The target is bS20, a protein of the small subunit of the bacterial ribosome. The site is a helical surface where lysines and arginines lie among nonpolar side chains, and the binder is a nanobody of 124 residues.

Target sequence: MANTKSALKRVQISERNRLRNKAYKSAVRTLIKKCLVAVSAYGANPSPEGLESAQQALSEAYSKIDKAVKRNVLHRNNGARKKAGLAKALQKVSQAS

Starting nanobody: QVQLQESGGGLVQPGGSLRLSCAASGFTISDYTMSWVRQAPGEGREWVSGIIVIFGITDYADSVKGRFTIARDNVKNTLYLLMDSLKSDDTAVYYCAKNDFTFPDDDVDDFDSWGQGTQVTVSS

Modelled complex:
């Protein structure tokens, strides 16, 4: 039945898109994790090299988040929250030192 | 082995307060983002609040801002939700949820682990 085949194809396309978006979200989470690790390391052992490393990781995470928003993998508001959270994390360890 | 156990729910009058607790075992909460999520009868799940535990960085849904406070005790490995100025609309089962190292995410389908929930009922 053509309607049955069309319904199955829509389900298959929807599942493939869900899995692809989940994989893109996982890549963003990897860069966020690297950034938070670098920020935490800088906070535990302040140094100019540590700050530069944390700032570089922040920039890389921002870039990936912005690309994910442009590709409609992340909602615009979700992307903004992630970037703000990373910036606040760096500010917090810089102020505590 | 990961377990999340919520407690502290109950029946309260409008304007009342409650403190919910979430005892975590099998993992260290400071390695993760932790969230509170609620589900009213017949409704979908609604993200309430989240915290990047190691930094203490919090966020809240607009519906609870100024009334609810998320907190944690890293020594007890426990997450809290302090609820003030409770309204009938806050009636729900409240769940504790664990995320990977992302800022609190209002897409509830992405959470790794969930507790069994604690009932909060606000009744006039």
């Amino acid at each position: 039945m053509a309607n049955t085949k069309s319904a199955l194809k829509r389900v298959q396309i929807s599942e493939r898109n869900r899995l692809r978006n989940k994989a893109y979200k996982s890549a963003v989470r990897t860069l966020i994790k690297k950034c938070l690790v670098a920020v935490s390391a800088y906070g535990a052992n302040p140094s100019p090299e540590g700050l530069e490393s944390a700032q570089q990781a922040l920039s890389e995470a921002y870039s990936k988040i912005d690309k994910a928003v442009k590709r409609n993998v992340l909602h615009r508001n979700n992307g903004a929250r992630k970037k703000a959270g990373l910036a606040k994390a760096l500010q917090k360890v810089s102020q505590a030192s | 082995q990961v377990q999340l156990q919520e407690s502290g729910g109950g029946l309260v009058q409008p304007g009342g307060s409650l403190r919910l607790s979430c005892a975590a075992s099998g993992f260290t909460i400071s390695d993760y983002t932790m969230s509170w999520v609620r589900q009213a009868p017949g409704e979908g799940r609604e993200w309430v609040s989240g915290i990047i535990v190691i930094f203490g960085i919090t966020d809240y849904a607009d519906s609870v801002k100024g009334r609810f406070t998320i907190a944690r005790d890293n020594v007890k490995n426990t997450l809290y939700l302090l609820m003030d100025s409770l309204k009938s609309d806050d009636t729900a089962v409240y769940y504790c949820a664990k995320n990977d190292f992302t800022f609190p995410d209002d897409d509830v389908d992405d959470f790794d682990s969930w507790g069994q929930g604690t009932q909060v009922t606000v009744s006039s």

None of these nanobodies has been made or assayed, so all structures and binding effects are predictions. Numbering runs sequentially along each chain rather than by an antibody scheme.

At the start, the binder's CDR2 loop sets I52, F55 and I57 against the surface around target L36 and A89, while D59 pairs with target R81. In CDR3, F101, T102 and F103 rest on the target, and D105, D107 and D110 form salt bridges with target K82, K25 and R29, respectively. Each round mutates the working design, meaning the best so far, and is judged against it.

Q: Does I57→D + T102→R improve complementarity with the target?

A: No, predicted binding worsens sharply. Binder I57 lies against target K88 and A89, and T102 against target R29, but the variant has no reliable placement on the target. Aspartate removes nonpolar surface and arginine brings positive charge toward R29, so either mutation could be responsible. Neither is kept.

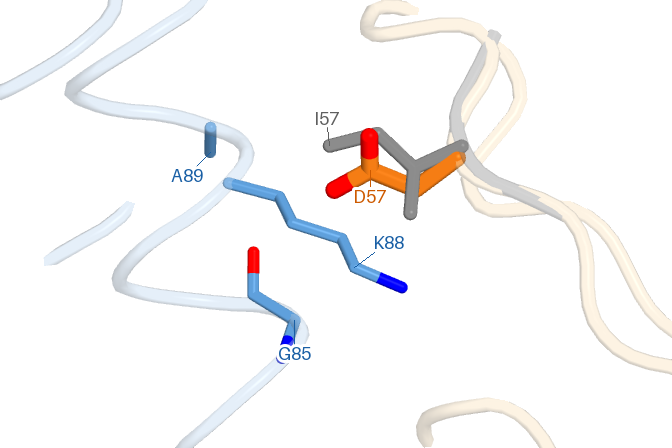
I57→D laid onto the earlier pose, with the old side chain gray, the new one orange, and target G85, K88 and A89 blue. The close-ups each come from a single predicted structure, whose polar contacts are dashed; the description keeps to bonds found in a majority of the models.

Q: True or false: relative to the working design, F103→Y would favor binding.

A: True, and the predicted gain is large. Tyrosine covers target K82 and G85 just as phenylalanine does, while binder I57 gains contact with target K92. The added hydroxyl may suit these polar surroundings, although no specific hydrogen bond accounts for the gain. Y103 joins the working design.

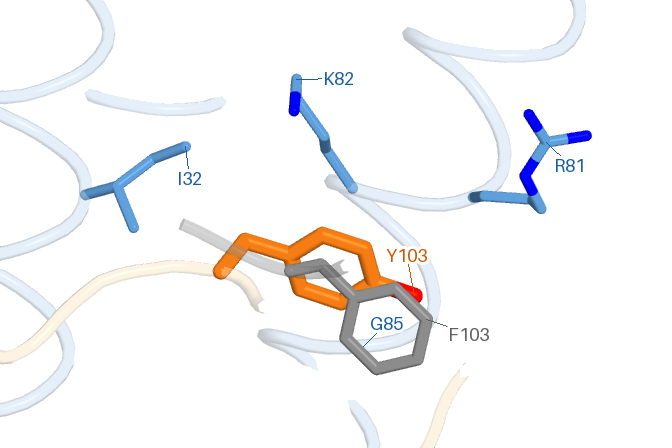
F103→Y beside target I32, R81, K82 and G85.

Q: Should I expect F55→R + D59→N to boost binding?

A: No, expect a steep decline. Binder F55 nestles among target L36, V39, S40, A89 and V93, and D59 forms a salt bridge with target R81. The variant cannot be placed with confidence. Putting a charge in a greasy patch and neutralizing a salt bridge are both plausible costs, and the pair is dropped.

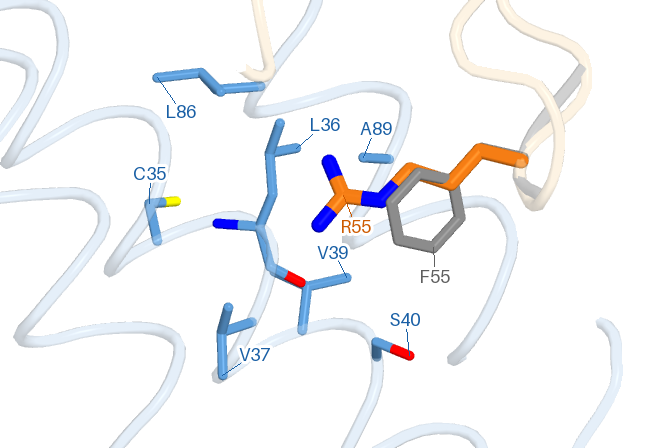
F55→R laid onto the earlier pose, near target L36, V39, S40 and A89.

Q: Briefly: G56→L and binding?

A: Essentially no predicted effect. Glycine at this CDR2 position only grazes target K92, whereas the leucine variant makes a backbone hydrogen bond to it. The larger side chain finds no packing of its own, which may be why it adds so little. G56 stays.

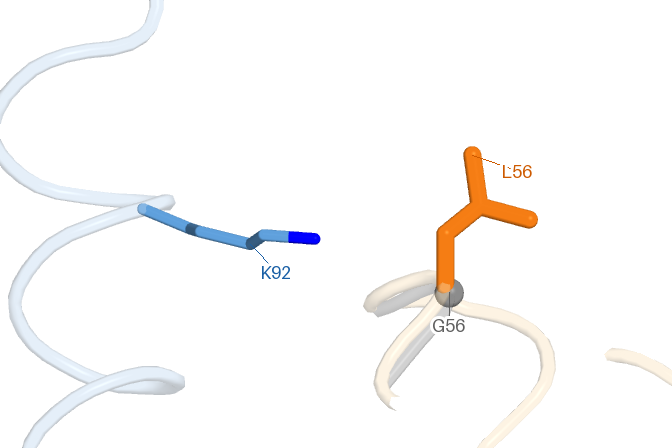
G56→L next to target K92.

Q: I'm worried F55→M might wreck binding. Should I be?

A: Yes, binding is predicted to worsen greatly. With methionine replacing the ring that spans target L36, V39, A89 and V93, no dependable pose emerges. Methionine is nonpolar too, so the patch seems to need more than greasiness, perhaps the breadth and rigidity of a ring. F55 is retained.

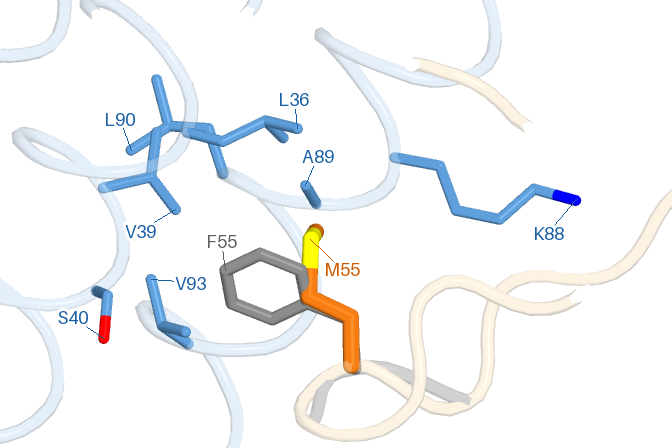
F55→M laid onto the earlier pose, among target L36, V39, S40, A89 and V93.

Q: Does D59→W + Y103→E make a better match to the target surface?

A: No, modelled binding is far worse. Binder W59 trades the salt bridge with target R81 for packing against R81 and G85. Binder E103 pairs with target K82 and touches I32, but leaves G85. Elsewhere, binder I52 loses target L36, and D100 loses its bridge to target K33. The new charge pair apparently cannot repay these losses, and both mutations are discarded.

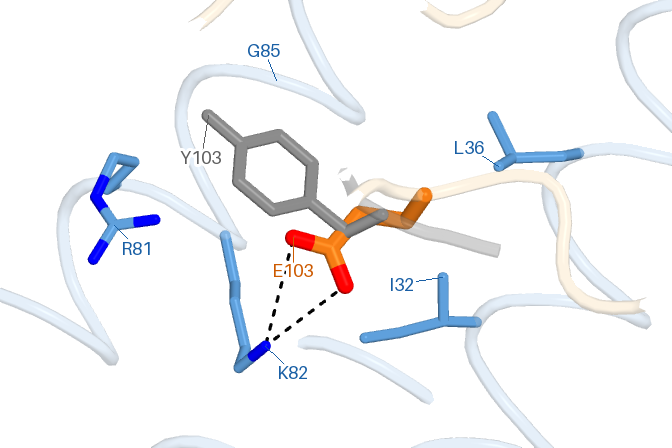
Y103→E with target I32, L36, R81, K82 and G85.

Q: True or false: N99→E + Y103→F would bind better than the working design.

A: False; the pair is predicted to disfavor binding strongly. Binder position 99, in CDR3, has no lasting target contact before or after. F103 still meets target K82 and G85 and adds I32, so the contacts do not explain the drop. The earlier comparison of these two rings makes the missing hydroxyl the likelier cause. The working design is unchanged.

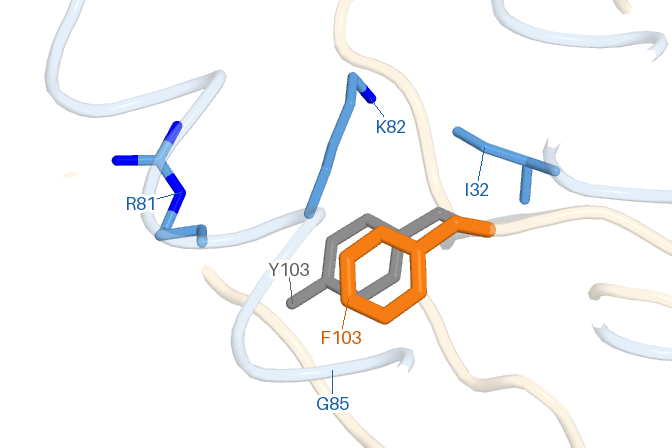
Y103→F near target I32, R81, K82 and G85.

Q: Should I expect a boost from T102→W?

A: No, expect a decline. Binder T102 lightly brushes target R29, I32 and L36, while tryptophan only skims G85. Binder I57 loses target K92, F101 loses target V37, and D105 gives up its salt bridge with target K82. The bulky ring may shift the binder without finding a seat itself, and T102 stays.

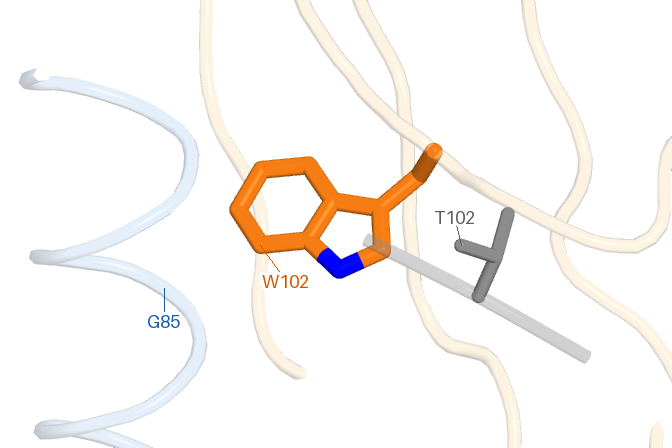
T102→W near target G85, with the old binder laid onto the new pose.

Q: In brief: F101→L and binding?

A: Predicted to improve it. Binder F101 lies on target L36 and V37, whereas leucine keeps only L36, and binder I57 slips off target K92. A smaller nonpolar side chain may fit more comfortably here, though the contacts alone show no advantage. L101 is carried forward.

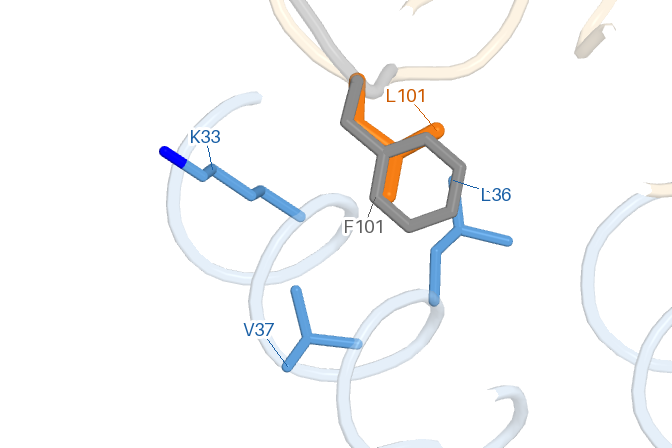
F101→L beside target K33, L36 and V37.

Q: I'm worried I54→R + N99→E might ruin binding. Should I be?

A: No, the pair is predicted to enhance it. Binder position 54 just brushes target S40 with either residue, but E99 turns a glancing contact with target R29 into a salt bridge. Binder I57 regains target K92 and framework D62 pairs with target R81, while Y103 loses a contact with target I32. The new bridges are a plausible explanation, but neither mutation is tested alone, and E99 made no such bridge in its earlier appearance. Both enter the working design.

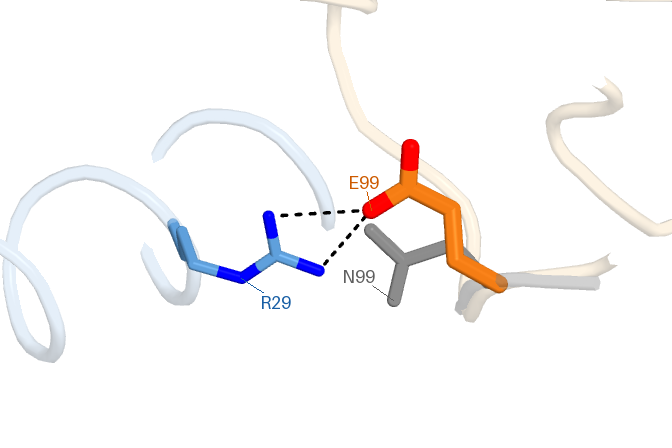
N99→E and target R29.

Q: Does I57→Q improve the fit at the interface?

A: No, computed binding falls a long way. Isoleucine spans target K88, A89 and K92, while glutamine holds only K88. Alanine and the hydrocarbon stems of lysines offer a nonpolar surface, which probably suits isoleucine better than an amide. I57 remains.

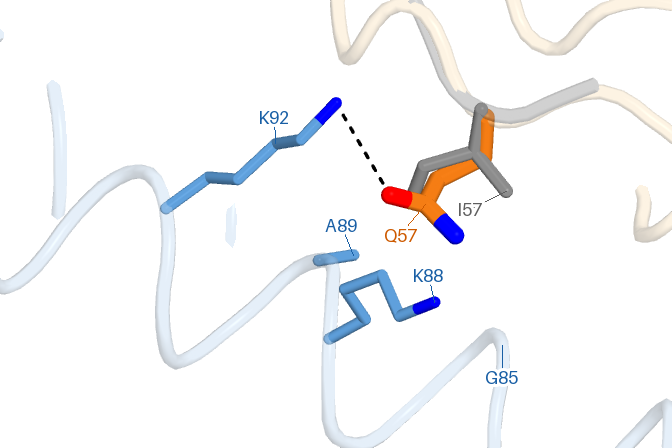
I57→Q with target G85, K88, A89 and K92.

Q: True or false: Y103→A would favor binding to the target.

A: False; a large loss is predicted. Tyrosine now lies across target R81, K82 and G85, whereas alanine meets I32 and K82. Binder D62 also loses its bridge to target R81. Binder D107 gains a bridge to target K25, and framework K65 no longer crowds the like-charged R81, but these changes seem unable to make up for the ring. Y103 is kept.

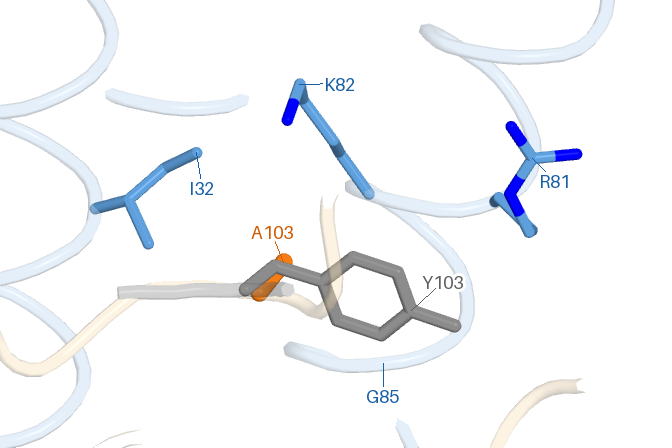
Y103→A alongside target I32, R81, K82 and G85.

Q: Should I expect R54→I + D110→G to strengthen binding?

A: No, expect about the same binding. Binder position 54 still only grazes target S40. Glycine gives up the packing and salt bridge that D110 makes with target R29, while binder D105 gains a hydrogen bond to target N78. Perhaps binder E99 is partner enough for R29. The pair is not adopted.

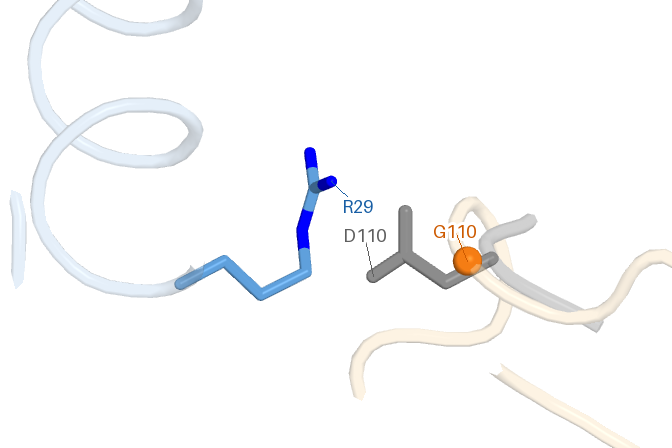
D110→G near target R29.

Q: Briefly: R54→E + D110→Q and binding?

A: No appreciable effect is predicted. Binder E54 turns a faint touch on target S40 into a hydrogen bond, and Q110 stays against target R29 with a hydrogen bond replacing the salt bridge. The changes may offset each other, or both positions may simply be tolerant. R54 and D110 stay.

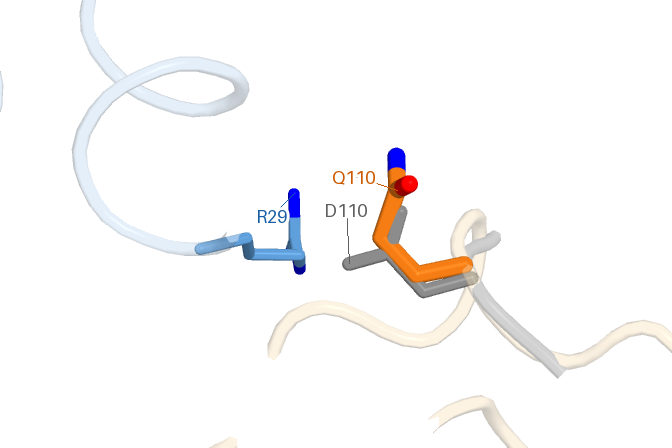
D110→Q beside target R29.

Q: I'm worried about Y103→F on its own. Should I be?

A: Yes, binding is predicted to be much weaker. Of the tyrosine's contacts with target R81, K82 and G85, phenylalanine keeps only G85, and the bridge from binder D62 to R81 disappears. The residues differ only by a hydroxyl, which may help seat the ring in this charged neighborhood. Tyrosine is retained.

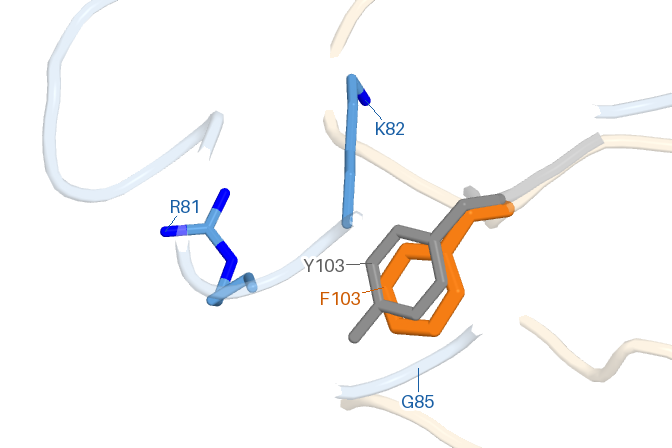
Y103→F with target R81, K82 and G85.

Q: Does D59→Y improve complementarity with the target?

A: No, predicted binding worsens greatly. By now binder D59 has only slight contact with target R81, and tyrosine merely brushes R81 and G85. Yet binder D62 loses its bridge to R81, and binder Y103 comes off G85. Added bulk may disturb these neighbors, or the negative charge may matter even without close contact. D59 stays.

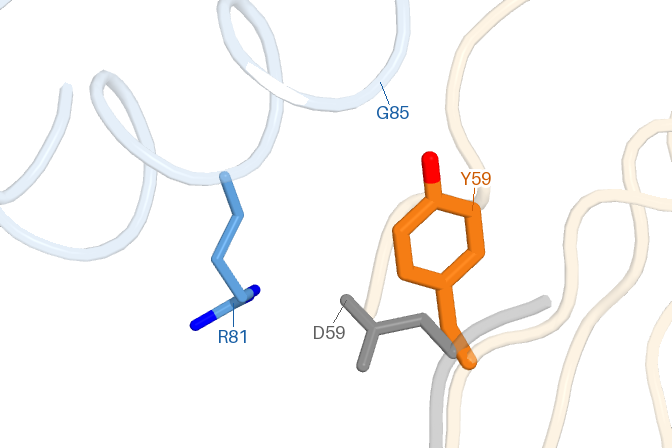
D59→Y near target R81 and G85.

Q: True or false: compared with the working design, Y103→W would favor binding.

A: False; it is expected to disfavor binding. Tryptophan keeps the contacts with target R81, K82 and G85, and adds I32 and a backbone hydrogen bond to R29. Binder T102 gains contacts too. However, binder F55 loses target S40 and V93, I57 loses target K88, and binder R72 approaches the like-charged target K92. The larger ring seems to engage CDR3 at the expense of CDR2, and it is set aside.

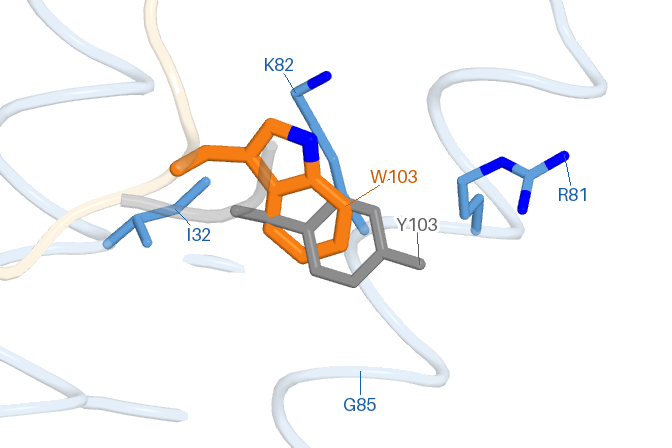
Y103→W among target I32, R81, K82 and G85.

Q: Should I expect I57→V + L101→Q to boost binding?

A: No, expect a large decline. The shorter valine touches target G85 and K88 but no longer A89 or K92, and glutamine loses the hold that leucine has on target L36. The bridge from binder D62 to target R81 also goes. Both mutations give up nonpolar packing, so either could be to blame, and neither is kept.

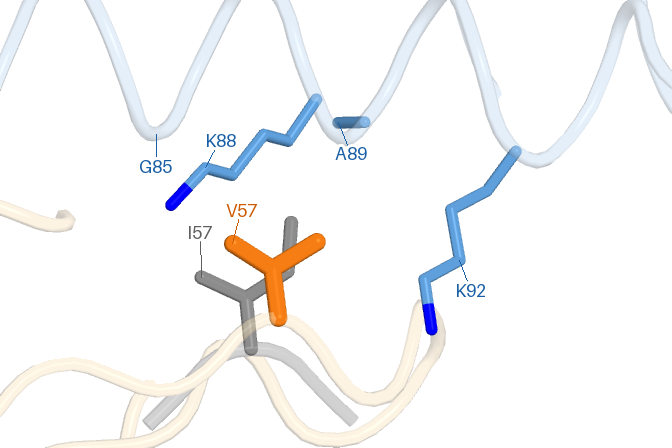
I57→V beside target G85, K88, A89 and K92.

The best design of the series carries I54→R + N99→E + F101→L + F103→Y. It is predicted to bind far better than the start, and its interface is modelled with confidence.

Final nanobody: QVQLQESGGGLVQPGGSLRLSCAASGFTISDYTMSWVRQAPGEGREWVSGIIVRFGITDYADSVKGRFTIARDNVKNTLYLLMDSLKSDDTAVYYCAKEDLTYPDDDVDDFDSWGQGTQVTVSS

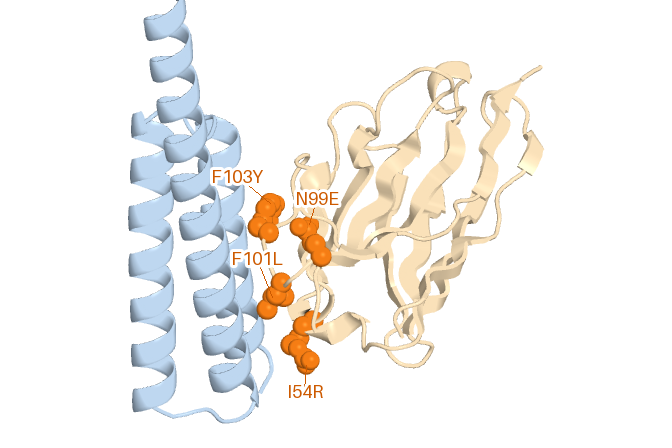
The whole final complex, with the target pale blue, the binder pale orange, and side chains that differ from the start as orange spheres.

Against this target, the predictions favor a nonpolar center with acidic residues around it. In CDR2 they favor phenylalanine at 55 on the patch formed by target L36, V39, A89 and V93, and isoleucine at 57 along target K88, A89 and K92. In CDR3 they favor leucine over phenylalanine at 101, joining binder I52 on target L36, and specifically tyrosine at 103, across target R81, K82 and G85.

Around that center, the favored design places D59 and D62 near target R81, E99 and D110 at target R29, D100 at target K33, and D105 at target K82. Not every salt bridge appears necessary, since binder 110 tolerates change together with 54, and position 56 also accepts leucine. The predictions argue against replacing the ring at 55, making 57 polar, putting bulky aromatics at 59 or 102, and shrinking or enlarging the tyrosine at 103 or removing its hydroxyl.